# Mutations in a minibinder designed against a *Mumia* DUF4352 protein

The target was a DUF4352 domain-containing protein from *Mumia*.

Target sequence: MYGIDLSVAGSMVRRTVDGRRPSPNHVFVVADVEVTNRDDIPVAMSRVPAVFLAADGSQHEPAVPALWPDEEVVVGPHATETVKVLFDVARTKAAGGAVRIVRGNGPTGRRLHLAS

Starting minibinder sequence: QEYHLLNQFREDGRRMAVIYYRGRFYQLDLDAKVATPVSDADEALDIALAANDGDGYGFDDFNFDFSLDDFFQ

Modelled complex:
Amino acid sequence: MYGIDLSVAGSMVRRTVDGRRPSPNHVFVVADVEVTNRDDIPVAMSRVPAVFLAADGSQHEPAVPALWPDEEVVVGPHATETVKVLFDVARTKAAGGAVRIVRGNGPTGRRLHLAS
Amino acid sequence: QEYHLLNQFREDGRRMAVIYYRGRFYQLDLDAKVATPVSDADEALDIALAANDGDGYGFDDFNFDFSLDDFFQ
Repeated sequence: MYGIDLSVAGSMVRRTVDGRRPSPNHVFVVADVEVTNRDDIPVAMSRVPAVFLAADGSQHEPAVPALWPDEEVVVGPHATETVKVLFDVARTKAAGGAVRIVRGNGPTGRRLHLAS
Repeated sequence: QEYHLLNQFREDGRRMAVIYYRGRFYQLDLDAKVATPVSDADEALDIALAANDGDGYGFDDFNFDFSLDDFFQ
């Protein structure tokens, strides 16, 4: 997503999110992600290019749907919004990991969006 | 600075957090500014998750403001 800055402001674990349950023997890892739209037009997002990196080195994609409370967030021009991104992670992998913004690698070492 | 927050909650009115920092798990008393090591990942997760079962703690309550400098050097 062009003109979007992303940062992880925090994360936490939950057994459920608003009545939604993770897979059996999993927990939700919930990240607060700040989304800053640096463009002059609004941007709608249903995904954030983030992974949960477990302590064992495994990477876990966001749940589907990934965002809470709404499946899509609209970030106005030059605005910042905080969205919650959910990861459905086995209990055995949830402790000691971290949520990380992942961008694809460019020729200069910059990362690109993993998904849209 | 580079820590991972597992959860934050209230216990007997005290603001608490469970974190992973520099290879160890800690329970923080944010009001007393005390860090207590937690023995392993399973115990840390049990502490972090138990808070959600009893108090209806929601996302909209806020992230507690704290600095690791108050607990570590």

All structures were computed, and every statement about binding came from a prediction of the interface, not from a measurement.

## Trial 1

With serine in place of Leu5, glutamine in place of Asp46 and tyrosine in place of Leu49 in the binder, the predicted effect on binding was strongly negative. In the starting design, the backbone of Leu5, in the first strand, hydrogen-bonded to target Ser11. On the binder's helix, Asp46 formed a salt bridge with target Arg91, and Leu49 lay against target Val13, Arg14, Arg15 and Val27. The variant could not be placed reliably on the target. Lost charge pairing and added bulk were both plausible causes, and the starting design was kept.

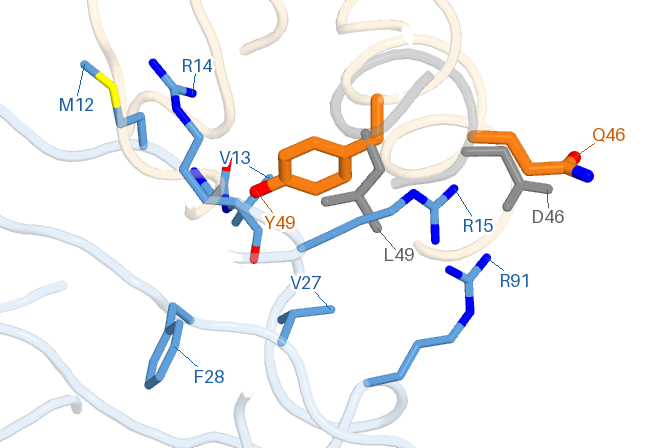
Tyrosine in place of Leu49 and glutamine in place of Asp46, overlaid on the earlier pose near target Val13, Arg15 and Arg91, with old side chains gray, new ones orange and target residues blue. Each close-up shows one of several predicted models, with close polar atoms joined by dashes; the discussion ignores those that don't recur across predictions.

## Trial 2

After aspartate was put in place of binder Leu49, the predicted affinity was far lower. Leucine's packing gave way to an uncertain binding mode. Although target Arg14 and Arg15 offered positive charge, the result suggested that this site depended on nonpolar contact with the two valines and the arginines' hydrocarbon stems. The mutation was dropped.

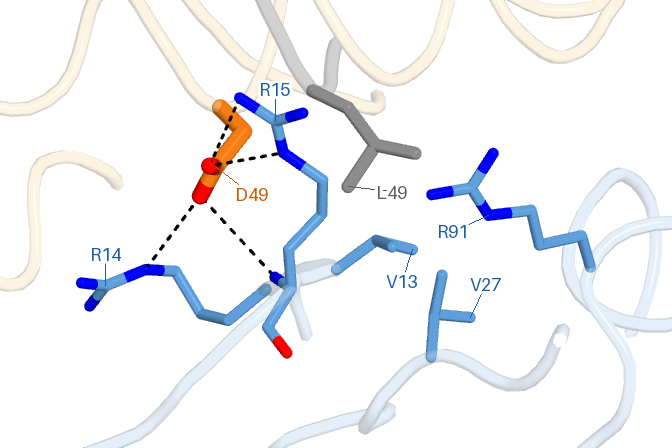
Aspartate in place of Leu49, with target Val13, Arg14, Arg15 and Val27.

## Trial 3

Taken on its own, proline in place of binder Leu45 appeared to disfavor binding in the prediction. This helix leucine had rested on target Val13, Arg91 and Ala94, whereas the variant had no dependable docked structure. Proline lacks both leucine's reach and the backbone NH used in helical hydrogen bonding, so it may have disturbed packing and helix alike. Leu45 was retained.

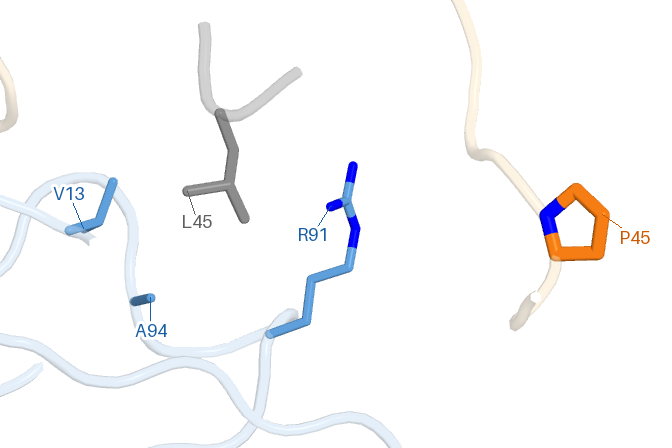
Proline in place of Leu45, overlaid on the earlier pose beside target Val13, Arg91 and Ala94.

## Trial 4

The computed effect of arginine in place of Ala41, valine in place of Asp46 and arginine in place of Leu49, all on the binder's helix, was strongly negative. Ala41 had only grazed target Ala95, while the other two had supplied the salt bridge to target Arg91 and the packing around target Val13. No clear binding mode remained. Removing an acid and adding two bases probably suited this arginine-rich surface poorly, though the contributions could not be separated. None was kept.

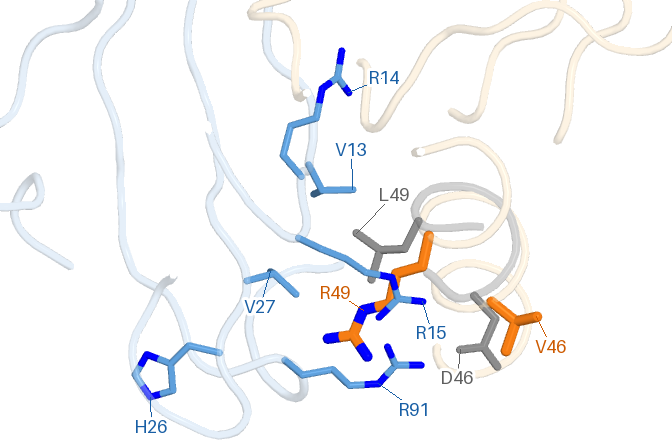
Arginine in place of Leu49 and valine in place of Asp46, overlaid on the earlier pose near target Arg14, Arg15 and Arg91.

## Trial 5

After the binder received tyrosine in place of Leu45 and leucine in place of Asp53, its modelled affinity was far lower. Leu45 had packed on target Val13, Arg91 and Ala94, and the loop residue Asp53 had paired with target Arg15. The variant's position on the target was unresolved. The larger ring may have crowded its site, and leucine cannot form a salt bridge, so either mutation could have contributed. Both were discarded.

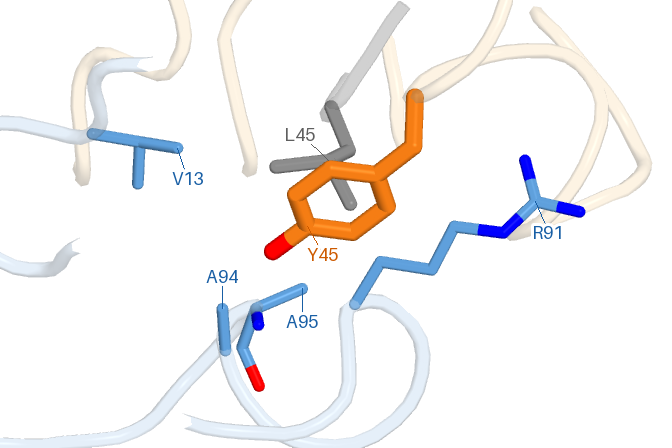
Tyrosine in place of Leu45, with target Val13, Arg91, Ala94 and Ala95.

## Trial 6

By itself, phenylalanine in place of binder Leu5 appeared to be roughly binding-neutral in the prediction. Leucine's backbone hydrogen bond to target Ser11 gave way to a faint contact with the same residue. Neither side chain packed extensively, which may explain the tolerance. The starting design remained the best design so far.

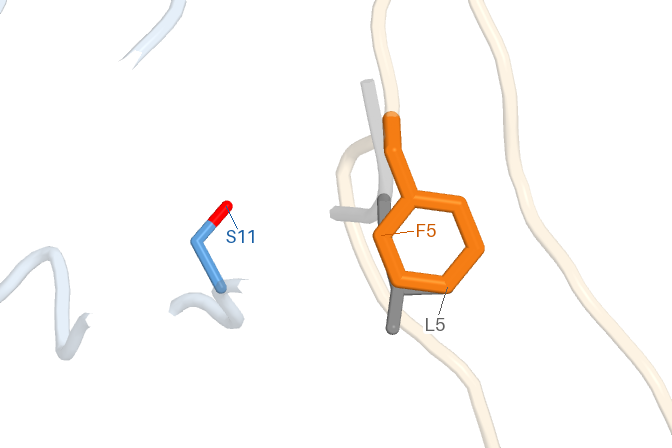
Phenylalanine in place of Leu5, with target Ser11.

## Trial 7

The effect of serine in place of Asp46 and isoleucine in place of Leu49 on the binder's helix was predicted to be negative. The pairing with target Arg91 and the packing around target Val13 gave way to an unreliable complex. Isoleucine preserves leucine's hydrophobicity but branches closer to the backbone, so shape may have mattered, as may the missing charge. The pair was not adopted.

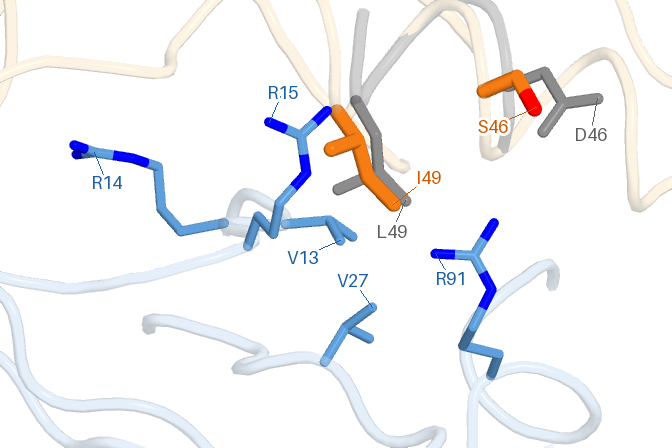
Isoleucine in place of Leu49 and serine in place of Asp46, with target Val13, Arg15, Val27 and Arg91.

## Trial 8

After the binder was given valine in place of Glu2, serine in place of His4 and leucine in place of Tyr20, the expected affinity was higher. Position 2, in a loop, made no lasting target contact in either form. His4 had hydrogen-bonded to the backbone of target Gly97 and packed on target Gly97 and Ala98, whereas serine only brushed Gly96 and Gly97. In the binder's second strand, Tyr20 had rested on target Gly96, which leucine scarcely reached. Elsewhere, binder Asp61 gained a salt bridge with target Lys84.

Smaller side chains may have eased the approach to this glycine-rich target loop, but the thinner local contacts did not explain the gain. All three mutations were carried forward in the best design so far.

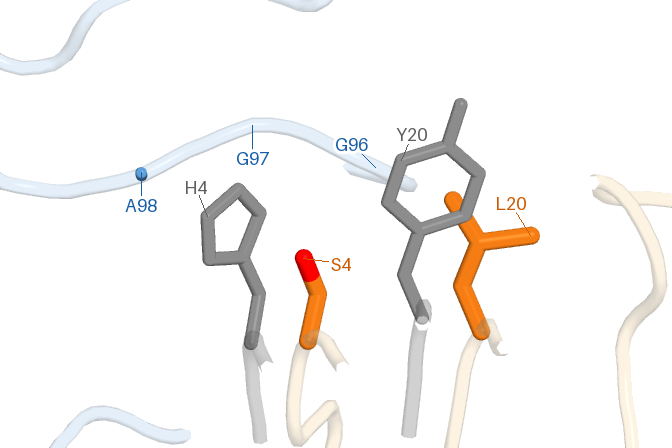
Serine in place of His4 and leucine in place of Tyr20, with target Gly96, Gly97 and Ala98.

## Trial 9

Considered alone, lysine in place of binder Leu49 was predicted to disfavor binding strongly. Leucine had covered target Val13, Arg14, Arg15 and Val27, and without it the complex was poorly defined. Charge repulsion was possible, but aspartate had also fared badly, so loss of leucine's nonpolar fit was the simpler inference. Leu49 stayed.

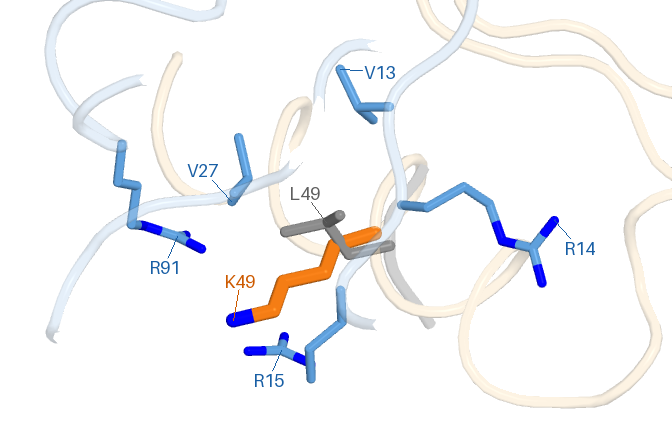
Lysine in place of Leu49, overlaid on the earlier pose beside target Val13, Arg14, Arg15 and Val27.

## Trial 10

With asparagine in place of Leu5, isoleucine in place of Val38 and phenylalanine in place of Leu49 in the binder, the modelled effect on binding was strongly negative. Leu5 had only skimmed target Ser11, and the loop residue Val38 had no persistent target contact. The variant did not dock convincingly. As the only well-packed position of the three, 49 was the likeliest cause, perhaps because a rigid ring fitted poorly around target Val13 and Val27, although this was not isolated. The set was rejected.

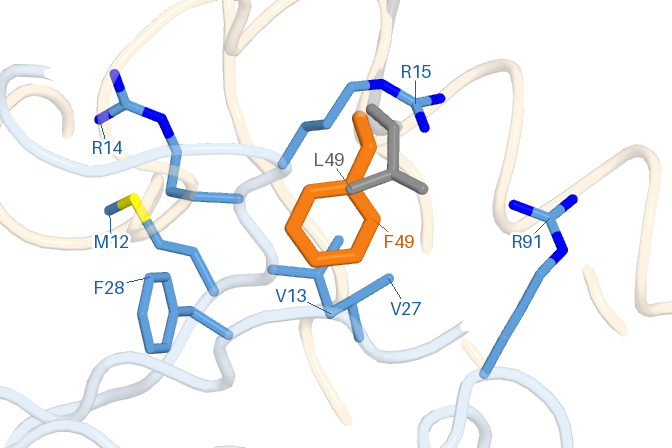
Phenylalanine in place of Leu49, overlaid on the earlier pose near target Val13, Arg14, Arg15 and Val27.

## Trial 11

After the binder took tyrosine in place of Phe25, aspartate in place of Leu45 and valine in place of Phe59, the computed affinity was far lower. Phe25, in the third strand, had packed on target Ala95, and Leu45 on target Val13, Arg91 and Ala95. The loop residue Phe59 had contacted target Arg14, Val17, Val30, Trp68 and Lys84. No trustworthy complex emerged. Each mutation added polarity or removed bulk at a packing site, so the damage may have been shared. None was carried forward.

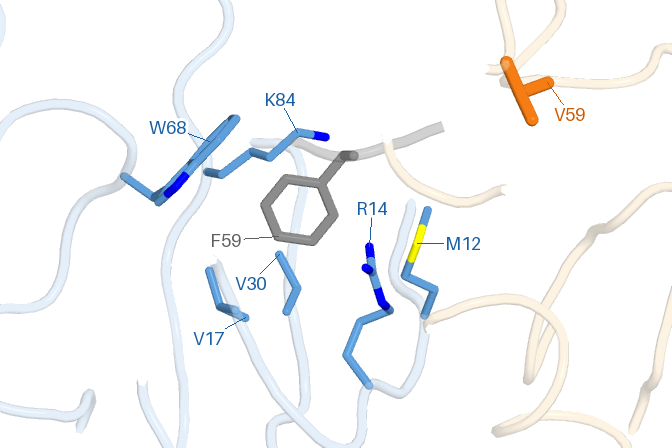
Valine in place of Phe59, overlaid on the earlier pose near target Arg14, Val30, Trp68 and Lys84.

## Trial 12

Taken on its own, tyrosine in place of binder Asn63 appeared to favor binding in the prediction. The asparagine, in a loop, had not engaged the target consistently. Tyrosine packed against target Gly10, Met12 and Asp32, and hydrogen-bonded to Asp32 and to the backbone of target Gly10 and Ser11. Its ring and hydroxyl seemed well suited to a patch offering both nonpolar surface and polar partners.

Binder Leu5 and Gln8 also came to rest on target Met12, and binder Ser4 hydrogen-bonded to the backbone of target Gly97. The salt bridge from binder Asp61 to target Lys84 was lost. This variant became the best design so far.

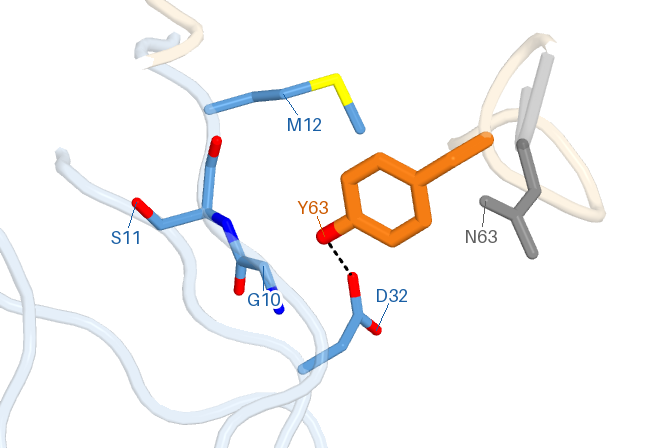
Tyrosine in place of Asn63, with target Gly10, Ser11, Met12 and Asp32.

## Trial 13

The predicted effect of glutamine in place of binder Phe59 and lysine in place of binder Tyr63 was strongly negative. Phe59 had by then packed only on target Arg14, while Tyr63 had gripped the patch around target Met12 and Asp32. Neither replacement held a steady contact, even though lysine could in principle pair with Asp32. The binder shifted, its Phe62 met target Met12, and its Ser4 lost the hydrogen bond to target Gly97. Flexible polar chains apparently could not replace the rings, and both aromatic residues were retained.

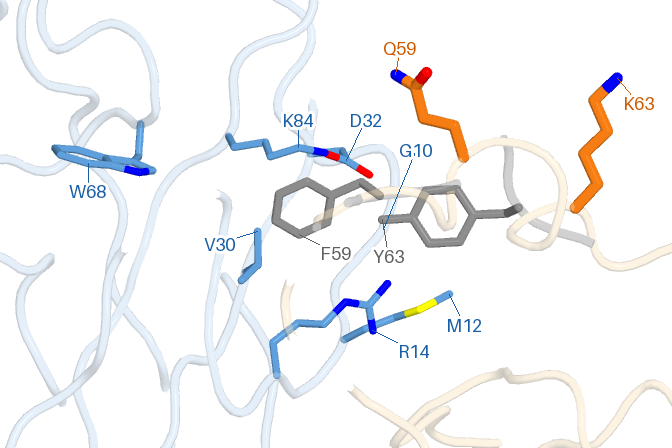
Lysine in place of Tyr63 and glutamine in place of Phe59, with target Gly10, Met12, Arg14 and Asp32.

## Trial 14

After tyrosine alone was put in place of binder Leu45, the predicted affinity was far lower. Leucine had nestled against target Val13, Arg91 and Ala95, whereas the variant found no well-defined position. This mutation, also present in trial 5, was thus sufficient for a large predicted loss. Together with the proline and aspartate variants, it suggested a site that needed a medium-sized aliphatic side chain. Leu45 was kept.

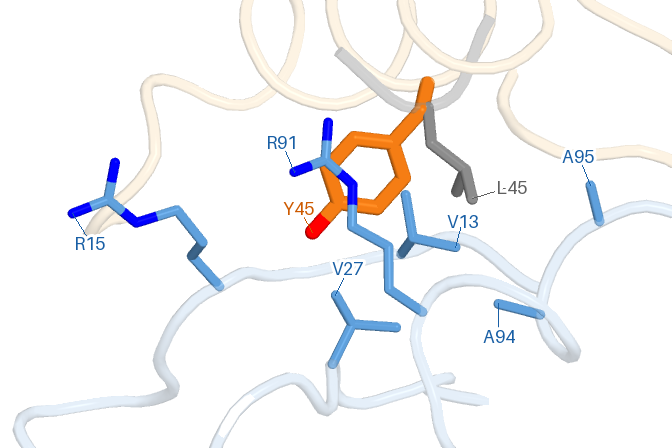
Tyrosine in place of Leu45, with target Val13, Arg91, Ala94 and Ala95.

## Trial 15

Taken together, glutamate in place of binder Val2 and alanine in place of binder Leu20 were predicted to favor binding strongly. Position 2 returned to its starting residue and still made no lasting target contact. Leu20 had packed on target Gly96 in the best design so far, and alanine only grazed it. Less bulk may have let the binder settle against that loop, but the contacts did not account for so large a gain, and neither mutation was tested alone. Both entered the best design so far.

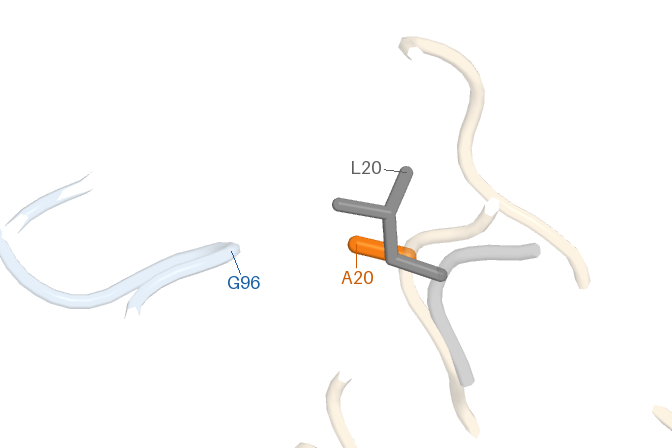
Alanine in place of Leu20, with target Gly96.

## Trial 16

The computed effect of glutamate in place of Leu5 and methionine in place of Leu6, in the binder's first strand, was strongly negative. Leu5 had packed on target Met12, while glutamate made only slight contact with target Ser11. Methionine preserved Leu6's backbone pairing with target Val13 and its packing on target Ala95. Binder Asp53 gained a salt bridge with target Arg15, but binder Asn7 lost its hydrogen bond to target Arg14, and binder Asp42 its salt bridge with target Arg91. Weaker nonpolar cover of Met12 was a plausible cause, although methionine could not be excluded. Neither mutation was kept.

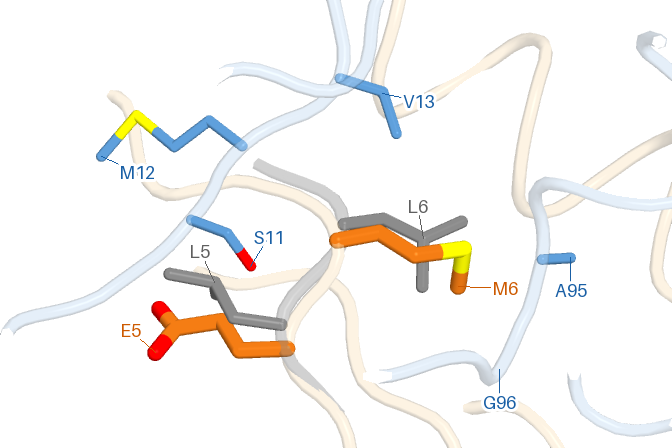
Methionine in place of Leu6 and glutamate in place of Leu5, with target Ser11, Met12, Val13 and Ala95.

## The final design and the target's preferences

The best design overall came from trial 15, with serine in place of His4, alanine in place of Tyr20 and tyrosine in place of Asn63. Its interface was modelled with confidence, and its predicted binding was far better than that of the starting design.

Final sequence: QEYSLLNQFREDGRRMAVIAYRGRFYQLDLDAKVATPVSDADEALDIALAANDGDGYGFDDFYFDFSLDDFFQ

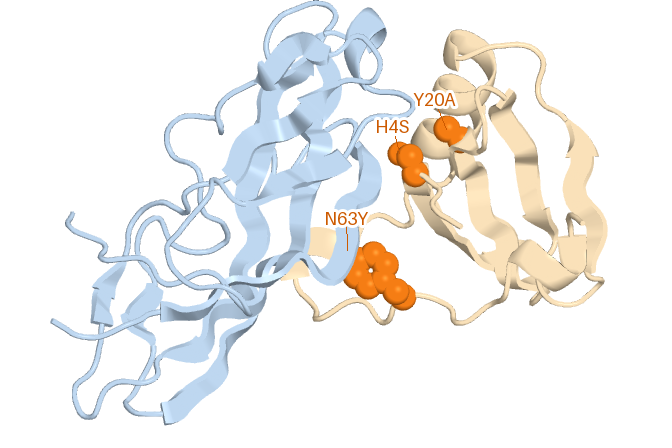
The final complex, with the target pale blue, the binder pale orange and side chains that differ from the start as orange spheres.

The predictions favored leucine at binder positions 45 and 49, covering target Val13 and the neighboring arginines. They also favored tyrosine at binder position 63, combining packing on target Met12 with hydrogen bonds to target Asp32 and nearby backbone. The binder's first strand paired with target Val13 through Leu6 and placed the nonpolar Leu5 on Met12, while binder Phe25 covered target Ala95.

Small residues at binder positions 4 and 20, facing target Gly96 and Gly97, accompanied predicted gains, and the acids at binder positions 42 and 46 complemented target Arg91. These preferences were less certain because none was tested singly. The predictions argued most clearly against charge at binder position 49, proline or tyrosine at 45, and exchanging the rings at 59 and 63 together for flexible polar side chains.